# A minibinder on the surface of TcrA

The surface covered on the target, the transcriptional regulatory protein TcrA from Lactobacillus, centred on an exposed strand edge. On one side lay the target's N-terminal helix, and on the other a second helix and neighbouring loops, where hydrophobic and charged side chains mingled. A 70-residue minibinder paired its third strand with this edge and laid side chains against both flanks.

Target sequence: MSEQELVSHNSIQLNGQETQLMDYIILNEGKELSTEELLSHVWKNDEDANSDVVWIYVSYLRQKLQSIQSTITIDGIKGGNYQLVK

Starting binder: MSEEEMYKLALEIRRETNEIFRKKGMNIYIERPVATKHGVIFYFNLPKGRGILSFFKDEKELREFLRFVQ

Folding the sequences together gives this model.
């Protein structure tokens, strides 16, 4: 079994920023996480990051979760609060 | 299966899978599983860092994964 086969078997590959975002959301399961909180914790070293960037990365995670037919996703609207949900 | 039983199974399968990775000389390691209300998440550590996530909704998926790795 290779890394490529692992990714193909009901798994998603995340880049570094996607991983950091997903980690933070999972660590805080059960909480609504504001855009500001996500910017300050996940994008803390990126002064140019804004609510659009948070939304874009949430959208990427949603697509990847859907690609493995996950029963979980990330709820929220652009500029609002985000939460790990069914 | 209860969430508690599901998580215990996930711990067993993680342990077995990490041993298989080690014995095969693969530089892949599954972190402590994350329990959710709807299943269990494995994060995989690789030489370049974390980059792979799997979600298992039930016992069947966890056992199929172990069979796939073996």
């Amino acid at each position: 079994m290779s890394e490529q086969e692992l990714v193909s078997h009901n798994s998603i590959q995340l880049n570094g920023q996607e991983t950091q975002l997903m980690d933070y959301i999972i660590l805080n399961e059960g909480k609504e996480l504001s855009t500001e909180e996500l910017l300050s914790h996940v994008w803390k070293n990126d002064e140019d990051a804004n609510s659009d960037v948070v939304w874009i990365y949430v959208s990427y995670l949603r697509q990847k979760l859907q690609s493995i037919q996950s029963t979980i996703t990330i709820d929220g609207i652009k500029g609002g609060n985000y939460q790990l949900v069914k | 299966m209860s969430e508690e039983e599901m998580y215990k199974l996930a711990l067993e399968i993680r342990r077995e899978t990490n041993e298989i990775f080690r014995k095969k000389g693969m530089n892949i390691y599954i972190e402590r599983p994350v329990a959710t209300k709807h299943g269990v998440i494995f994060y995989f550590n690789l030489p370049k860092g974390r980059g792979i996530l799997s979600f298992f909704k039930d016992e069947k998926e966890l056992r199929e994964f172990l069979r796939f790795v073996q």

All structures were computed, and the effect of each substitution was inferred from those predictions rather than measured. Each candidate was made from, and compared with, the best design so far, called the current lead.

## The paired strand and its flanks

Upon Leu46Ile, the complex was predicted to form less readily. Both side chains lay against target Glu3 from the binder's second strand, but binder Leu53 lost contact with target Leu14. Branching closer to the backbone may have disturbed the packing nearby.

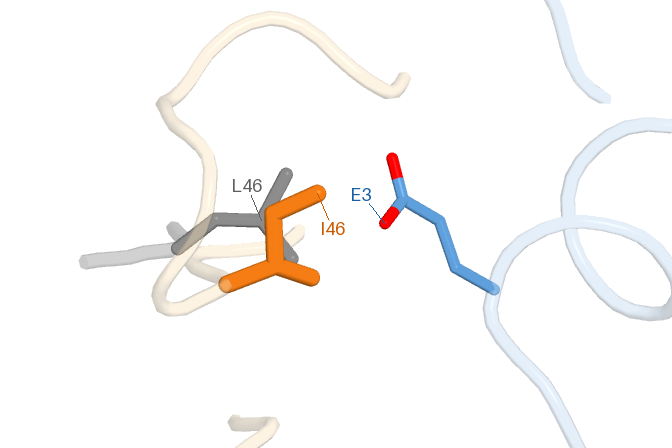
Leu46Ile beside target Glu3, with the old side chain gray, the new one orange and the target blue. Only one of the repeated predictions is pictured each time, with dashes for its possible hydrogen bonds; the text goes by what most predictions agree on, which may be fewer bonds.

Phe55Leu, when placed in the current lead, left predicted binding where it was. This third-strand position exchanged packing against target Ser70 and Ile72 for packing and a backbone hydrogen bond with target Asn10. New contacts elsewhere, including binder Lys37 with target Thr71, may also have compensated for the missing ring.

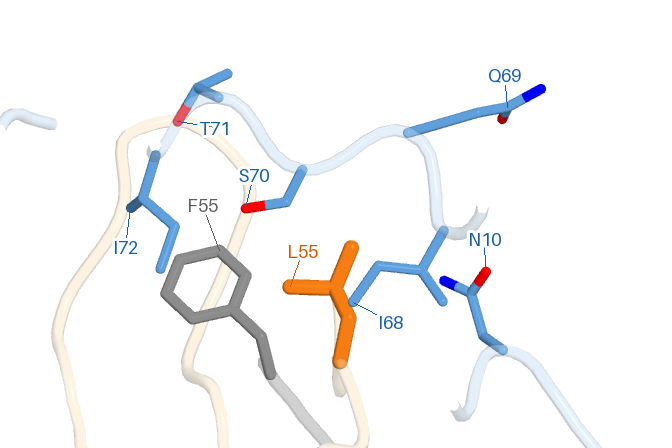
Phe55Leu with target Asn10 and the stretch from Ile68 to Ile72.

With Gly51Asn, the binder was expected to bind worse. This third-strand residue kept its backbone hydrogen bond to target Leu14, but binder Ser54 lost its bond to target Ser11. Although some packing was gained elsewhere, adding a side chain may have strained the pairing.

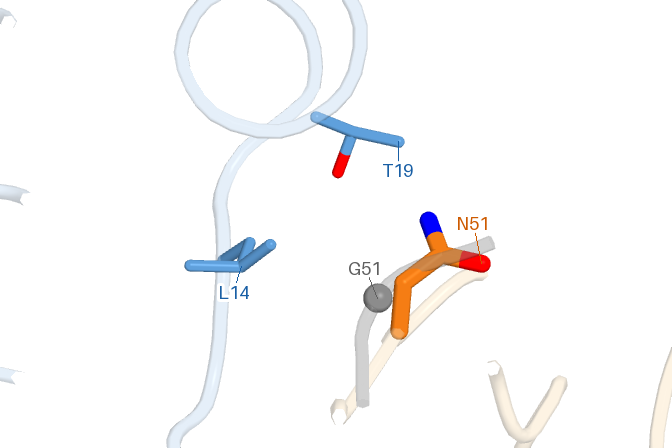
Gly51Asn with target Leu14 and Thr19.

The verdict on Phe68Val was essentially unchanged predicted binding. From the binder's second helix, phenylalanine had covered target Met1, Glu5 and His9, whereas valine only grazed Met1. New hydrogen bonds from binder Tyr43 and Gly49 to target Thr19 perhaps offset the loss.

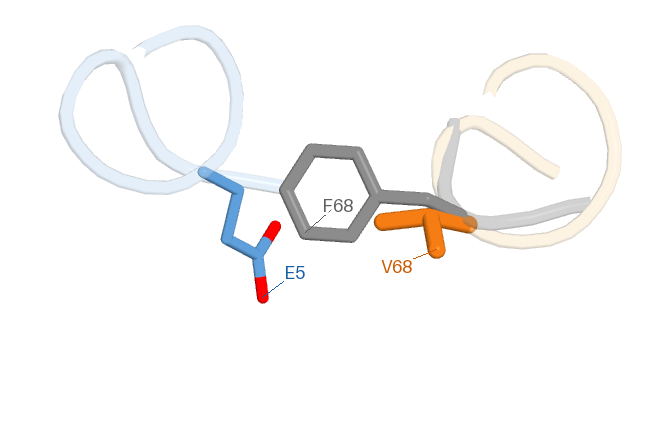
Phe68Val near target Glu5, with the old binder laid onto the new pose.

Upon Ile52Tyr, the modelled complex formed less readily. Isoleucine had reached from the third strand to target Leu6 and Val7. A bulky phenol may have fitted that hydrophobic patch poorly, although the candidate could not be placed reliably enough to tell.

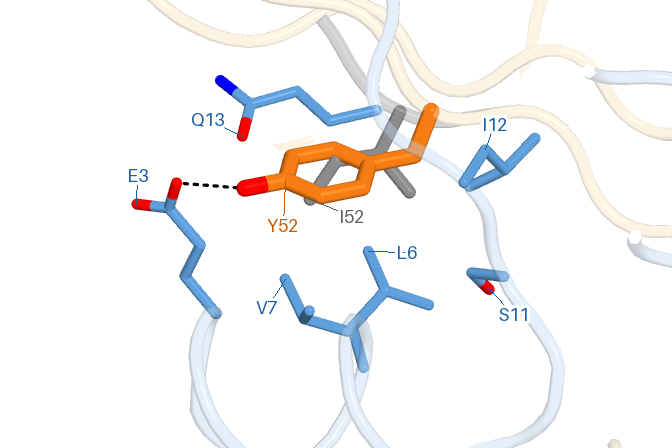
Ile52Tyr among target residues including Leu6, Val7 and Gln13.

Ile41Arg, introduced into the current lead, shifted predicted binding sharply for the worse. The second-strand isoleucine had rested against target Ile26 and Ile72, and with arginine no dependable arrangement emerged. Forcing a long, charged side chain against nonpolar ones was the likely cost.

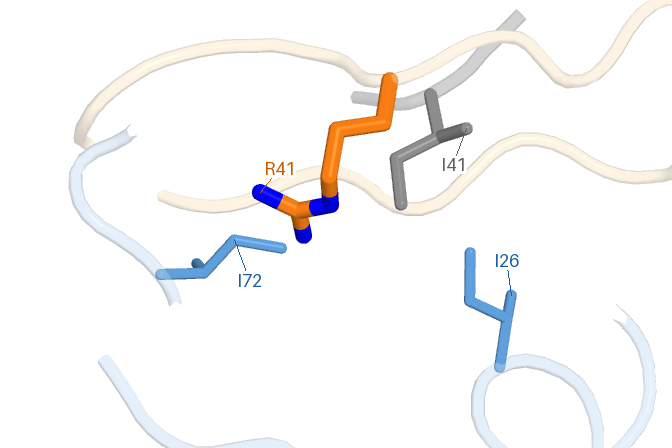
Ile41Arg with target Ile26 and Ile72.

## Charged and hydrophobic contacts across the sheet

Once Glu31Lys was made, the binder was predicted to bind far better. Glutamate on the first strand had found no steady partner, whereas lysine lay against target Asp23 and formed a salt bridge with it, plausibly turning repulsion into attraction. Binder Arg32 also gained a salt bridge to target Glu29 and a hydrogen bond to the backbone of target Ile26, while binder Glu3 paired with target Lys86. This candidate became the current lead.

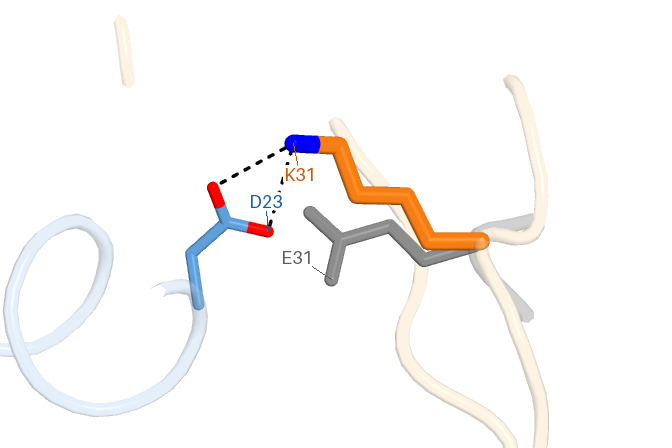
Glu31Lys beside target Asp23, with the old binder superposed on the new pose.

For Leu46Phe, the result was poorer predicted binding. The ring kept contact with target Glu3 and reached target Leu6, but binder Ile52 lost its own contact with that leucine. Like isoleucine at position 46, phenylalanine seemed to unsettle the third strand's packing.

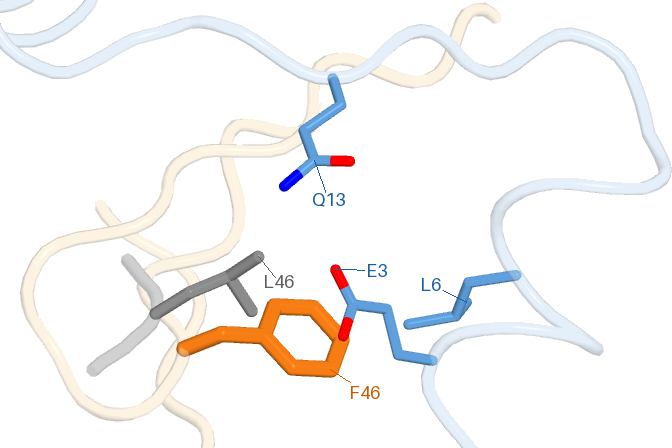
Leu46Phe with target Glu3, Leu6 and Gln13.

Upon Leu53His, the complex was computed to form far less readily. Leucine had joined the third strand to target Ile12 through a backbone hydrogen bond while nestling among target Leu14, Met22 and Leu65. With histidine the binder sat differently, and the residue merely brushed target Glu18. The hydrophobic pocket apparently could not accommodate a polar ring.

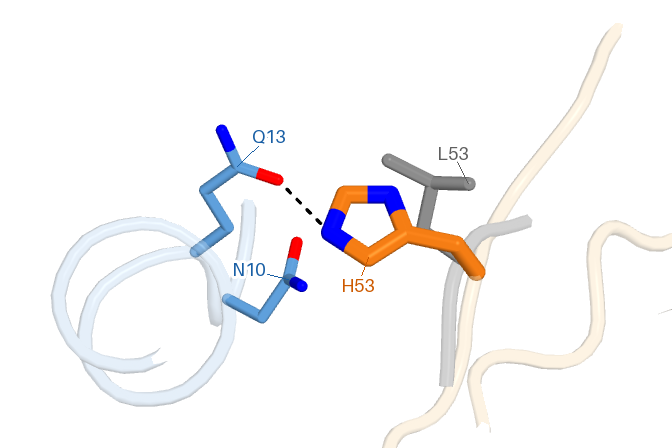
Leu53His with target Asn10 and Gln13, the old binder overlaid on the new pose.

Arg50Gly, placed in the current lead, left modelled binding about level. A salt bridge from the third strand to target Glu3 gave way to glancing contacts with target Leu14, Asn15, Gly16 and Thr19, suggesting that this ion pair brought little net benefit.

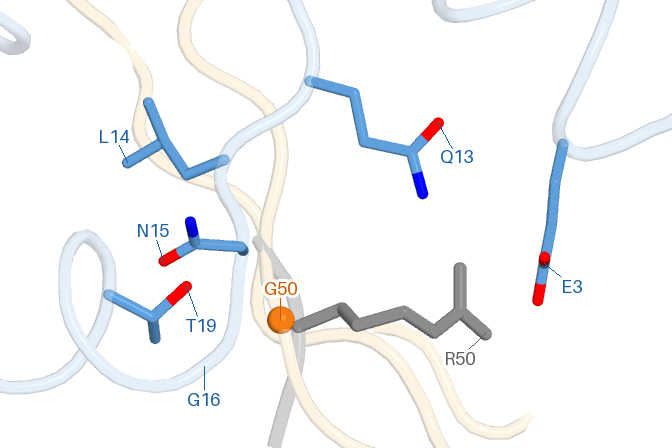
Arg50Gly with target Glu3, Gln13 to Gly16, and Thr19.

With Arg32Lys, the binder was expected to bind about equally well. The first-strand residue traded its hydrogen bond to target Ile26 for packing there and kept the salt bridge with target Glu29. Either positive side chain appeared adequate.

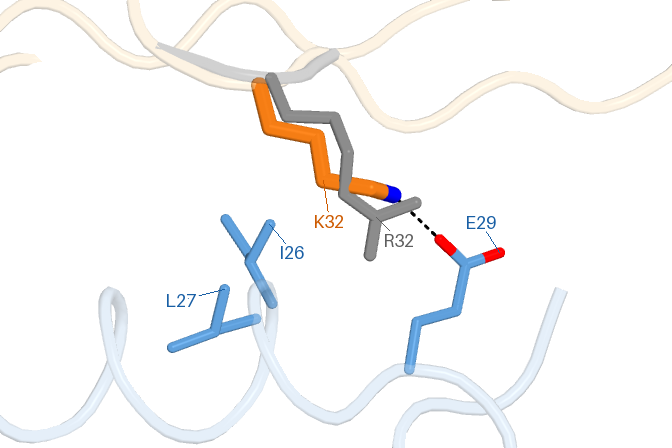
Arg32Lys with target Ile26, Leu27 and Glu29.

The outcome of Ser54Leu was much poorer predicted binding. Serine's hydrogen bond to target Ser11 was replaced by packing against target His9 and Ser11. Its third-strand neighbours Ile52 and Leu53 lost contact with target Gln13 and Met22, respectively, so the larger side chain may have wedged the strand out of position.

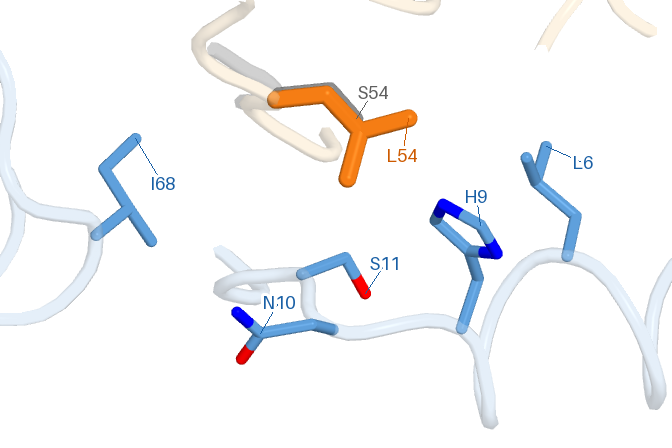
Ser54Leu among target residues including His9, Asn10 and Ser11.

## The first strand and the helical rim

Upon Pro33Leu, the complex was predicted to form more readily, and the substitution was carried forward. Proline had made no steady contact, and leucine only skimmed target Ile26 and Glu29, so direct packing explained little. Removing proline's backbone constraint may have let the first strand adjust, since binder Arg32 switched its salt bridge from target Glu29 to Asp23.

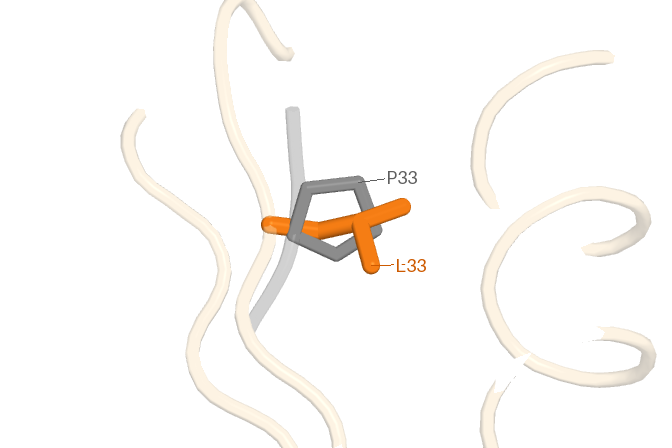
Pro33Leu, with no target residue close enough to be drawn.

Phe65His, set into the current lead, left computed binding much as it was. The second-helix phenylalanine had touched target Leu6, whereas histidine had no steady partner. That contact appeared dispensable, perhaps because other binder residues also covered the leucine.

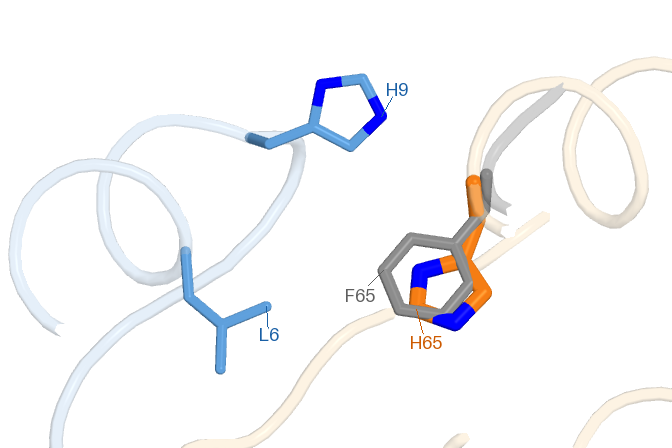
Phe65His with target Leu6 and His9.

When Ile28Met was made, the binder was predicted to bind about as well as before. This loop position lost contact with target Glu3 but still met target Leu6, which either hydrophobic side chain seemed able to cover.

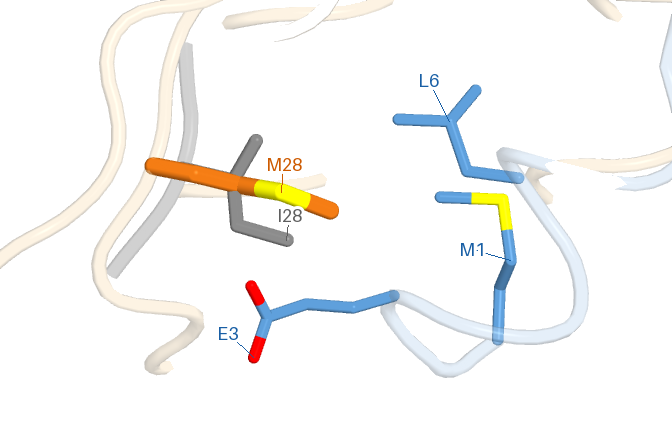
Ile28Met with target Met1, Glu3 and Leu6.

The verdict on Lys31Asn was poorer predicted binding. Asparagine formed a hydrogen bond with target Asp23, but lysine's salt bridge and packing were gone. Together with the earlier glutamate, this suggested that the site rewarded a positive charge beyond the mere removal of a negative one.

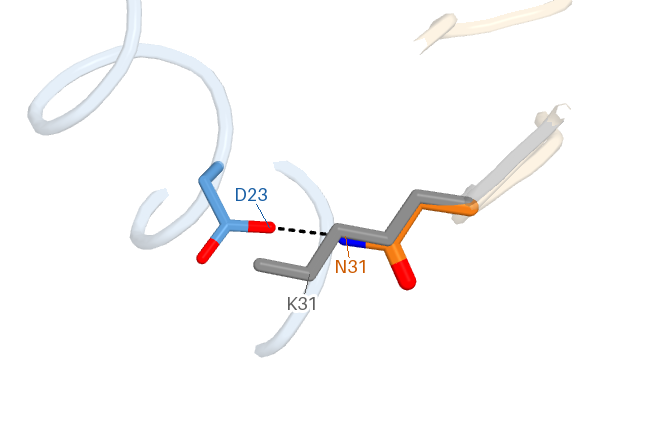
Lys31Asn beside target Asp23.

Upon Thr36Ser, the modelled complex formed more readily, and this candidate became the current lead. Both residues lay against target Ile72 and Lys86 from the first strand. Serine kept the hydroxyl and shed a methyl group, but the contacts did not explain the gain.

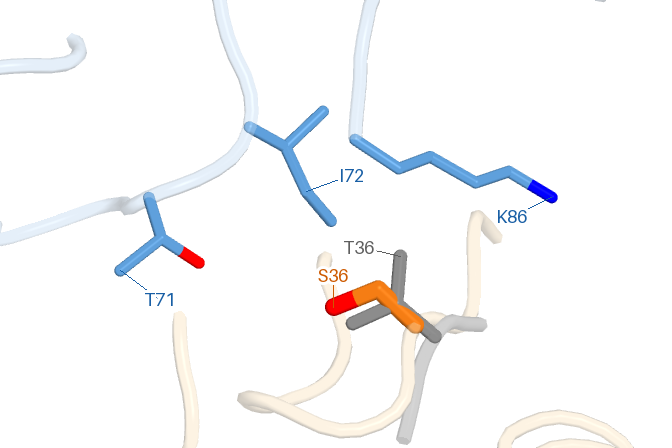
Thr36Ser with target Thr71, Ile72 and Lys86.

Tyr7Lys, when placed in the current lead, left predicted binding about the same. Neither side chain steadily engaged the target from the binder's first helix. Binder Phe55 lost its backbone hydrogen bond to target Asn10 without evident cost.

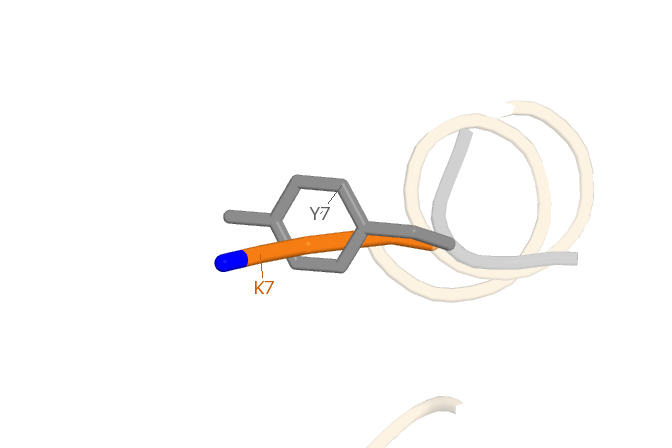
Tyr7Lys, with no target residue near enough to appear.

For Phe21Leu, predicted binding was essentially unaffected. The first-helix phenylalanine had leaned on target Met1, which leucine scarcely reached. This contact at the target's very tip seemed to matter little.

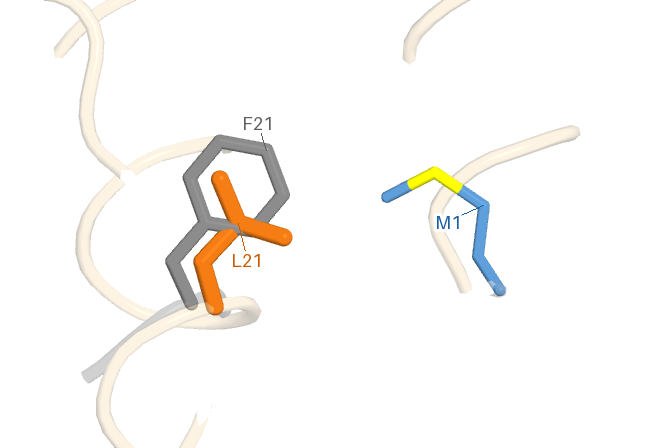
Phe21Leu beside target Met1.

## The interface as a whole

The best design of the series carried Glu31Lys/Pro33Leu/Thr36Ser. It was predicted to bind far better than the starting binder, and its interface was modelled with confidence.

Final binder: MSEEEMYKLALEIRRETNEIFRKKGMNIYIKRLVASKHGVIFYFNLPKGRGILSFFKDEKELREFLRFVQ

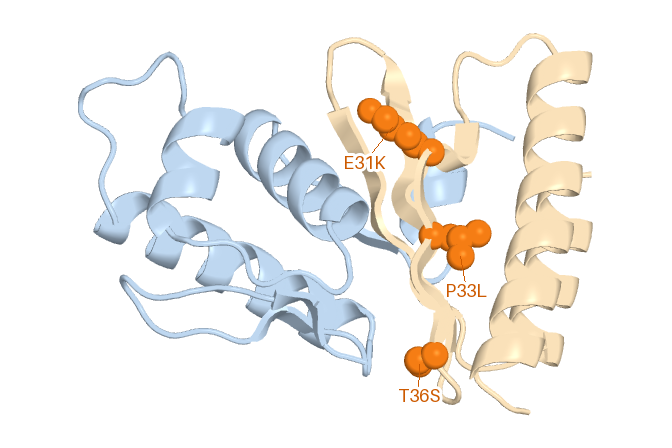
The final complex, with the target pale blue, the binder pale orange and the side chains of Glu31Lys/Pro33Leu/Thr36Ser as orange spheres.

The predictions favored a third strand closely paired with the backbone of target Ile12 and Leu14, with small residues at binder positions 51 and 54. Ser54 was preferred to leucine, although its hydrogen bond was not among the final design's contacts. Around this pairing they favored aliphatic side chains: binder Leu53 among target Leu14, Met22 and Leu65, binder Ile52 against target Leu6 and Val7, binder Ile41 against target Ile72, and binder Leu46 beside target Glu3. On the first strand, they preferred lysine at 31 facing target Asp23, leucine over proline at 33 and serine over threonine at 36.

Binder positions 7, 21, 28, 32, 50, 55, 65 and 68 each tolerated the one alternative tried. The changes to avoid, according to the predictions, were charged or polar groups at 41 and 53, added bulk at 51, 52 and 54, a reshaped side chain at 46, and loss of the positive charge at 31.